The binder covers a patch of a LytTR family transcriptional regulator from Bacillota where two strands, the loop joining them and a neighboring helix meet. The strands offer mostly hydrophobic side chains, while the helix carries several arginines.

Target sequence: MKLQLLEKKDLVEPEIDIRYSSMTQPLNRIVQYIRQQEYLIQGIFEKKLYQIPLNEVLYFETVDKKTFMYTQHKIFECKKTLSAIEQDLIRSNVVRISKTALLNISCLVCVKPYPNHRLLAELNNEENLIVSRKYIPILRDTIRSGYYE

Starting minibinder, 63 residues in three helices: MPEMTLAEYSAEINRMMITGAGSDAELEELLRRFEAAAERVLGREGLDNPENRRAVLASLDDR

Co-folded model of the target and the binder:
């Protein structure tokens, strides 16, 4: 992979040009990282409001009717419902994997079969999440869409 | 259809999920076959026990 940085002082905003013959997983991860830099999610920790970049988010989960946002280091409460967050992030790498969870597929390492036609998804922080049967095709479609144009 | 070990089913399921290769119907078939194969060894009760499932997957991976 070759990287070229060109300074053009007449640009109003920076430009990123990616030239490729076929999309690869490493290249798509770069493209999705660039896209996700524009998403900020509001979370509450110790009664303070924070703006969290989506690239730091592993997953969202509903526990006892409250929505939580999980990052590598902290768990934030979200005031929005899981469904509202799903809708806000519909063009991102965040996808529903069960009635109670949304996963950022950028953090997905591998899957294993799990009883009753489910999957166990391993994340890059070594946590595991259950992918319910209904959501397996949806998760797969999101992964495939990230590889294709 | 060729017989596969539980570990071989798991590896192929992972490959199809992570790479997006293959059809949704093929993936559903692999999931079905994995569960049937695991149930034959563990029974339904044993399959629902994480420790028993882990031990069986380890023991059946030698093929």
């Amino acid at each position: 992979m070759k990287l070229q940085l060109l300074e053009k002082k007449d640009l109003v905003e920076p430009e990123i040009d990616i030239r490729y013959s076929s999309m690869t997983q490493p290249l798509n991860r770069i493209v999705q990282y660039i896209r996700q830099q524009e998403y900020l999610i509001q979370g509450i920790f110790e009664k303070k409001l924070y703006q969290i970049p989506l690239n730091e988010v592993l997953y969202f989960e509903t526990v006892d009717k409250k929505t939580f946002m999980y990052t590598q280091h902290k768990i934030f409460e979200c005031k929005k419902t899981l469904s509202a967050i799903e809708q806000d992030l519909i063009r991102s790498n965040v996808v529903r994997i069960s009635k109670t969870a949304l996963l950022n597929i950028s953090c997905l390492v591998c899957v294993k079969p799990y009883p009753n036609h489910r999957l166990l998804a391993e994340l890059n922080n070594e946590e595991n999440l259950i992918v319910s049967r209904k959501y397996i095709p949806i998760l797969r479609d999101t992964i495939r869409s990230g590889y294709y144009e | 259809m060729p017989e596969m070990t539980l570990a071989e089913y798991s590896a192929e399921i992972n490959r199809m999920m992570i790479t997006g290769a293959g059809s949704d119907a093929e993936l559903e078939e692999l999931l079905r076959r994995f569960e049937a194969a695991a149930e034959r060894v563990l029974g339904r009760e044993g399959l629902d026990n994480p420790e028993n499932r882990r031990a069986v997957l380890a023991s059946l991976d030698d093929r």

Every structure and binding outcome here comes from a prediction, with nothing measured. Mutations always refer to the binder, and residues numbered above 100 always belong to the target.

At the start, binder helix 1 sets Met17 among the target's Val111, Leu119, Ile136, Leu139 and Arg140. The following loop hydrogen-bonds to Arg140 through its backbone, and helix 2 runs past Pro113, Asn116 and His117. Each step mutates the parent sequence, meaning the best design so far.

## Step 1: Positions 35 and 38

Compared with the starting sequence, p.Glu35Asp + p.Ala38Leu is predicted to enhance affinity. In helix 2, Glu35 hydrogen-bonds to the backbone of target Asn116, whereas the shorter Asp35 also reaches the His117 backbone and rests against Asn116. Leu38 meets Pro115, which alanine does not, and binder Leu57 gains contact with Tyr114. Together they probably fit the target loop more closely, and both are carried forward.

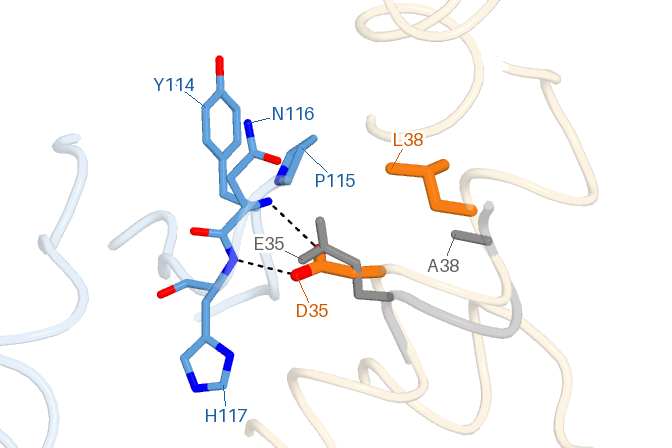
p.Glu35Asp + p.Ala38Leu beside target Tyr114 to His117, with old side chains gray, new ones orange and target residues blue. These views use one predicted model apiece and draw its polar contacts as dashes; only those that persist from model to model count as bonds in the text.

## Step 2: Positions 18, 24, 28 and 57

The p.Ile18Met + p.Asp24Ser + p.Glu28Pro + p.Leu57Phe variant is expected to bind on par with the parent sequence. Ile18 only grazes the target in this parent, while Met18 lies against Leu108 and Cys110. Phe57 adds a backbone hydrogen bond to Lys112. However, the salt bridges from Asp24 to Arg140 and Arg144, and from Glu28 to Arg133, disappear. Gains and losses may cancel, and the parent stays.

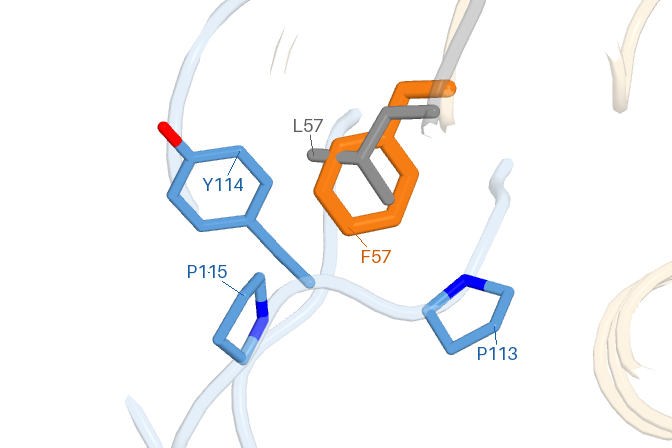
p.Leu57Phe beside target Pro113, Tyr114 and Pro115.

## Step 3: Positions 4, 18, 41 and 43

The expected effect of p.Met4Leu + p.Ile18Met + p.Val41Thr + p.Gly43Ala is to improve binding over the parent sequence. Met18 again settles against target Leu108 and Cys110, this time with the binder's acidic residues retained. Its long, flexible side chain is the likeliest contributor, since the other positions make no lasting target contact before or after, but it is not tested alone. All four mutations are kept.

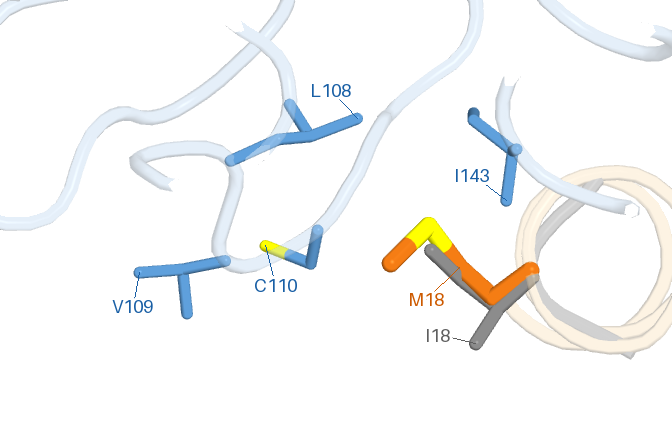
p.Ile18Met beside target Leu108, Val109, Cys110 and Ile143.

## Step 4: Positions 31, 35, 62 and 63

Carrying p.Leu31Phe + p.Asp35Ala + p.Asp62Glu + p.Arg63Lys, the design is probably a weaker binder than the parent sequence. Phe31 extends beyond target His117 to Pro113, Leu119 and Ile136. Alanine, however, cannot make the side-chain hydrogen bonds of Asp35, and binder Leu38 loses Pro115. The new terminal residues stay clear of the target. Extra hydrophobic contact apparently does not make up for releasing the target loop.

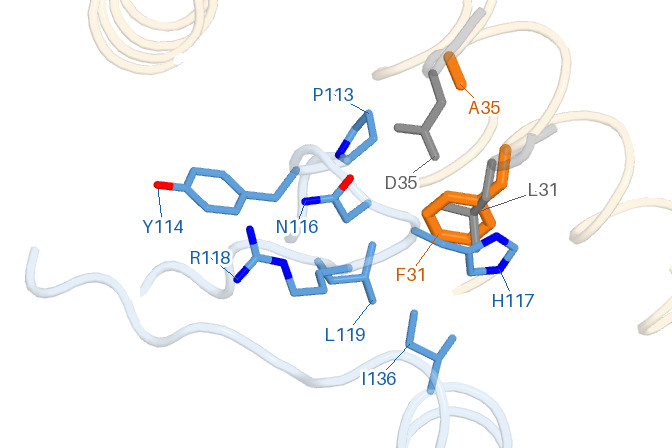
p.Leu31Phe + p.Asp35Ala near target Pro113, Asn116, His117, Leu119 and Ile136.

## Step 5: Positions 10, 18, 24 and 27

For p.Ser10Leu + p.Met18Phe + p.Asp24Ser + p.Leu27Val, the prediction is a large impairment. Position 10 shifts from target Pro113 to Lys112, Phe18 adds Val111 and Ile143, and Val27 leans on Arg140. Ser24 gives up the salt bridges to Arg140 and Arg144. That loss may contribute, but the step 2 variant absorbs the same mutation, so it is unlikely to be the whole explanation.

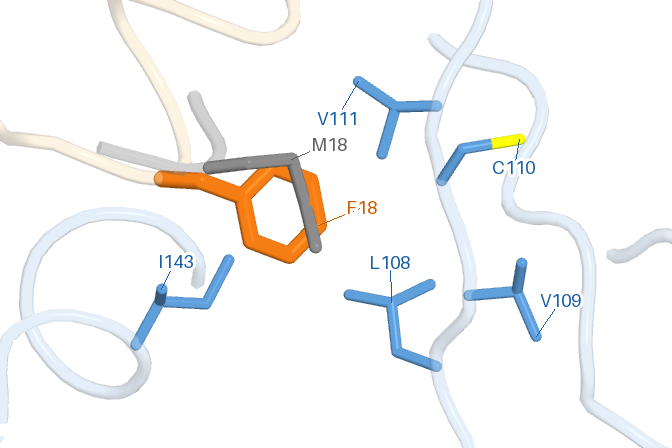
p.Met18Phe beside target Leu108 to Val111 and Ile143.

## Step 6: Positions 31, 32, 35 and 63

Relative to the parent sequence, p.Leu31Lys + p.Arg32Leu + p.Asp35His + p.Arg63Met is predicted to reduce affinity sharply. The variant cannot be placed reliably on the target, so its contacts are unknown. In the parent, Leu31 rests on target His117 and Asp35 bonds to the loop backbone. A positive charge at the first position and a bulky ring at the second could disturb that fit.

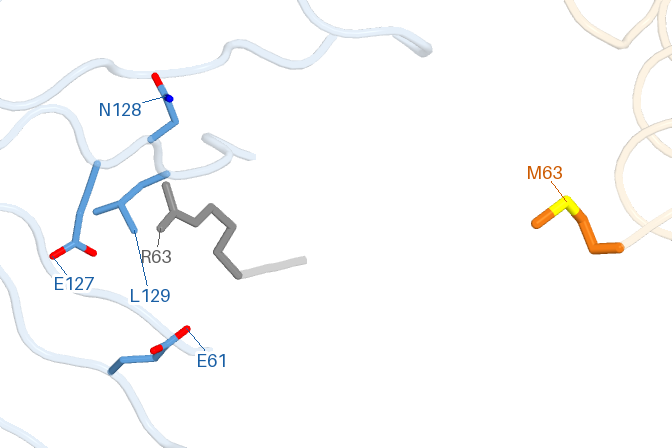
p.Arg63Met, with the variant overlaid on the earlier design's pose, near target Glu61, Glu127, Asn128 and Leu129.

## Step 7: Positions 21 and 60

The p.Ala21Val + p.Leu60Asp variant is expected to bind about as well as the parent sequence. Loop residue 21 hydrogen-bonds to target Arg140 through its backbone, which valine does just as alanine does. Position 60 in helix 3 has no persistent target contact in either form. Neither mutation is adopted.

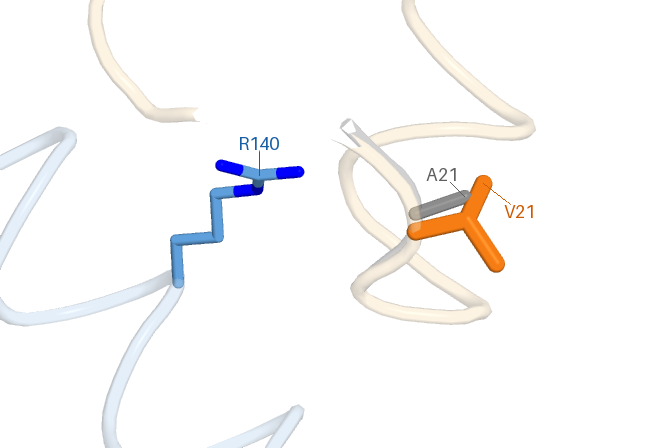
p.Ala21Val beside target Arg140.

## Step 8: Positions 18, 27, 34 and 63

What p.Met18Gln + p.Leu27Ile + p.Phe34Leu + p.Arg63Lys does to predicted binding is reduce it greatly. Gln18 loses methionine's hold on target Leu108 and Cys110, plausibly because a polar amide suits that hydrophobic patch poorly. Binder Asp24 also loses its salt bridge to Arg144. Leu34 still meets Pro113, Ile27 gains Arg140, and Lys63 remains free. The damage cannot be assigned to any single mutation.

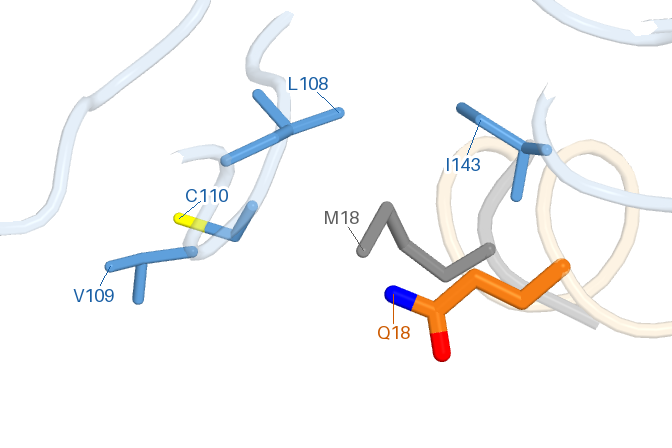
p.Met18Gln beside target Leu108, Val109, Cys110 and Ile143.

## Step 9: Positions 18, 28, 35 and 38

With p.Met18Ile + p.Glu28Gln + p.Asp35Glu + p.Leu38Ala, the binder is probably far weaker than the parent sequence. Three of these restore starting residues: Ile18 loses target Cys110, Glu35 bonds to His117 but no longer Asn116, and Ala38 falls short of Pro115. Neutral Gln28 also forfeits the Arg133 salt bridge. The result is consistent with the gains in steps 1 and 3.

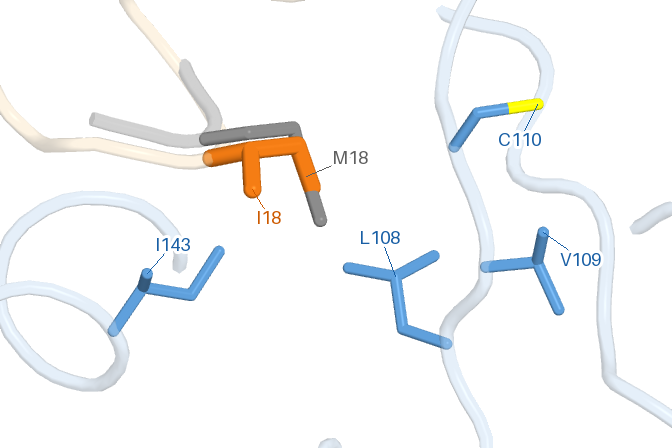
p.Met18Ile beside target Leu108, Val109, Cys110 and Ile143.

## Step 10: Positions 23, 27, 35 and 60

The forecast for p.Ser23Asp + p.Leu27Ala + p.Asp35Ile + p.Leu60Ala is a severe impairment. Ile35 touches target Pro115 and His117, but its side chain cannot accept hydrogen bonds, and binder Leu38 loses Pro115 as in step 4. Asp23 only skims Arg140 and Arg144, Ala27 contacts Arg140, and Ala60 stays off the target. Hydrophobic contact again seems a poor substitute for the Asp35 carboxylate.

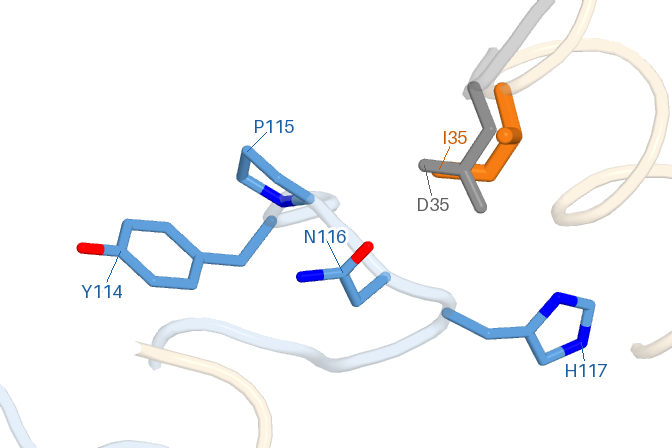
p.Asp35Ile beside target Tyr114, Pro115, Asn116 and His117.

## Step 11: Positions 28 and 61

Compared with the parent sequence, p.Glu28Asp + p.Asp61Leu is predicted to preserve affinity. The shorter Asp28 exchanges a salt bridge with target Arg133 for a hydrogen bond and close contact with His117, apparently an even trade. Leu61 merely brushes Pro113. The parent is unchanged.

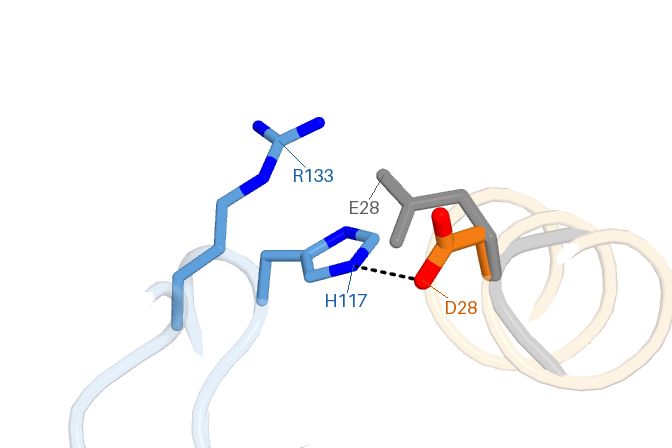
p.Glu28Asp with target His117 and Arg133.

## Step 12: Positions 42, 49, 52 and 60

The p.Leu42Tyr + p.Asn49Asp + p.Asn52Ser + p.Leu60Ile variant is predicted to bind more strongly than the parent sequence. None of the old residues holds a target contact. Tyr42 now grazes Pro115 and Ile60 grazes Lys112 and Pro113, while Asp49 and Ser52 remain apart from the target. Such light contacts do not explain the gain. All four mutations enter the parent sequence.

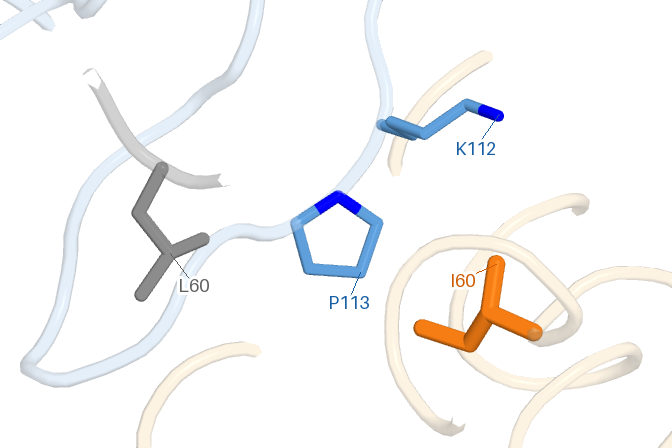
p.Leu60Ile near target Lys112 and Pro113, with the old binder overlaid on the new pose.

## Step 13: Positions 13, 18, 21 and 38

The modelled effect of p.Ile13Leu + p.Met18Trp + p.Ala21Phe + p.Leu38Trp is to reduce binding relative to the new parent. Leu13 and Trp18 spread further over the target strands, while Phe21 keeps the backbone bond to Arg140 and Trp38 stays on Pro115. Yet binder Met17 loses Val111 and Ile136, and Ser10 loses Pro113. The added bulk may shift helix 1 and partly unseat Met17.

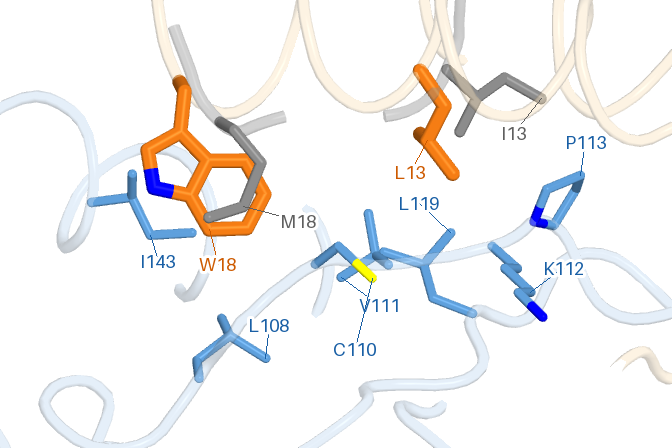
p.Ile13Leu + p.Met18Trp beside target Leu108, Cys110 to Pro113, Leu119 and Ile143.

## Step 14: Positions 17 and 34

Carrying p.Met17Gln + p.Phe34Arg, the design is expected to be a far weaker binder than the parent sequence. No dependable bound arrangement emerges. In the parent, Met17 occupies the hydrophobic pocket between the target's strands and helix, and Phe34 covers Pro113. Polar or charged groups are costly to bury, which may explain the result, although the two effects cannot be separated.

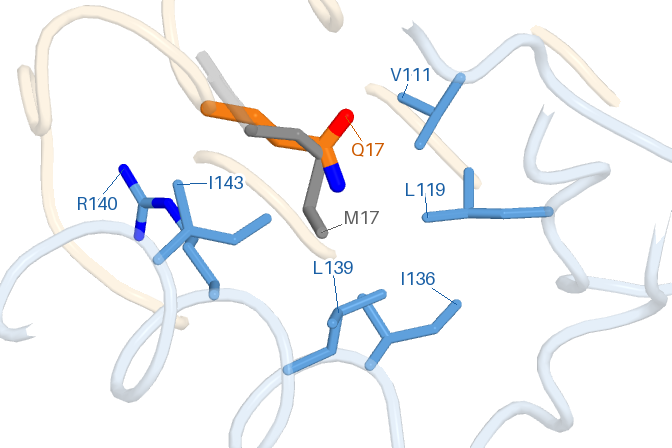
p.Met17Gln, with the variant overlaid on the earlier design's pose, among target Val111, Leu119, Ile136, Leu139, Arg140 and Ile143.

## Step 15: Positions 28 and 38

For p.Glu28Asp + p.Leu38Phe, the probable outcome is impaired binding. Asp28 again trades the Arg133 salt bridge for a hydrogen bond to His117, and Phe38 sits on Pro115 as leucine does. Because the step 11 variant tolerates Asp28, suspicion falls on the aromatic ring, though the parent differs and the contacts reveal no clear defect.

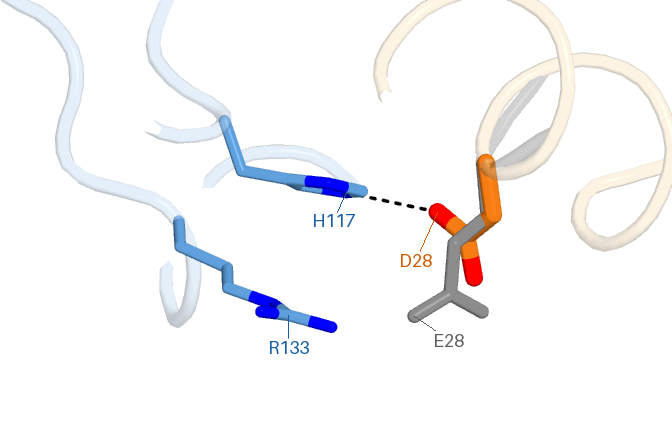
p.Glu28Asp beside target His117 and Arg133.

## Step 16: Positions 21 and 31

Against the parent sequence, p.Ala21Pro + p.Leu31Met is predicted to leave affinity about the same. Pro21 loses its backbone bond to target Arg140, but binder Ser23 gains one. Met31 reaches beyond His117 to Arg118, Leu119 and Ile136, while binder Met18 exchanges Cys110 for Ile143. The rearrangement brings no evident benefit, so the parent stands.

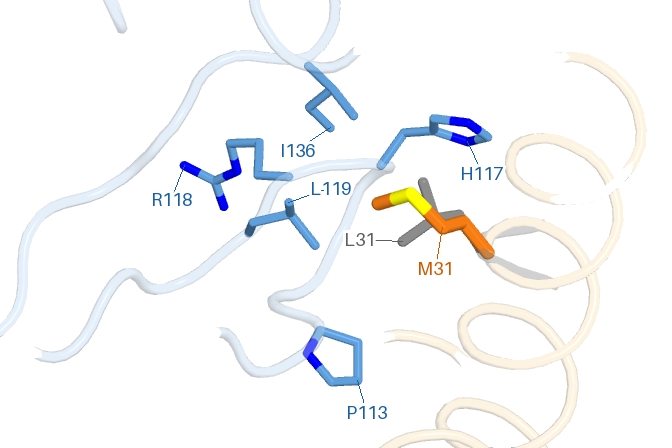
p.Leu31Met among target Pro113, His117, Arg118, Leu119 and Ile136.

## What the target wants from a binder

The best design is the step 12 variant, which also carries the mutations of steps 1 and 3. It is predicted to bind far better than the starting design, with a confidently modelled interface.

Final sequence: MPELTLAEYSAEINRMMMTGAGSDAELEELLRRFDAALERTYAREGLDDPESRRAVLASIDDR

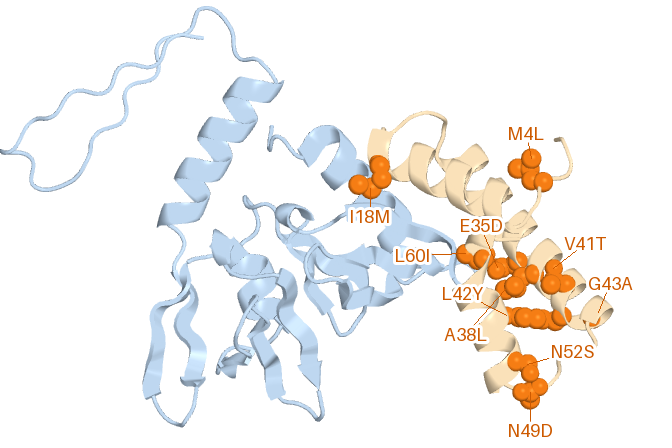
The final complex, with the target pale blue, the binder pale orange and side chains that differ from the start as orange spheres.

The predictions favor a hydrophobic center of moderate bulk. Binder Met17 fills the pocket around target Val111, Leu119 and Ile136, flexible Met18 covers Leu108 and Cys110, and Ile13 and Phe34 lie on Pro113. At the target loop, they favor a short carboxylate, Asp35, for the Asn116 and His117 backbone, with Leu38 on Pro115 and leucine or methionine at position 31 against His117.

Along the target helix, the binder's loop backbone holds Arg140, while Asp24 and Glu28 pair with Arg140 and Arg133. This edge looks more adaptable, since some variants altered at positions 21, 24 and 28 keep their predicted affinity.

The predictions argue against replacing Asp35, placing polar or charged side chains at positions 17, 18, 31 or 34, and introducing aromatic rings at 18 or 38. Every variant that replaces Leu27 also fares much worse. These warnings all come from combined mutations, but they suggest a common lesson: touching more of this target is of little predicted value when it disturbs the contacts already in place.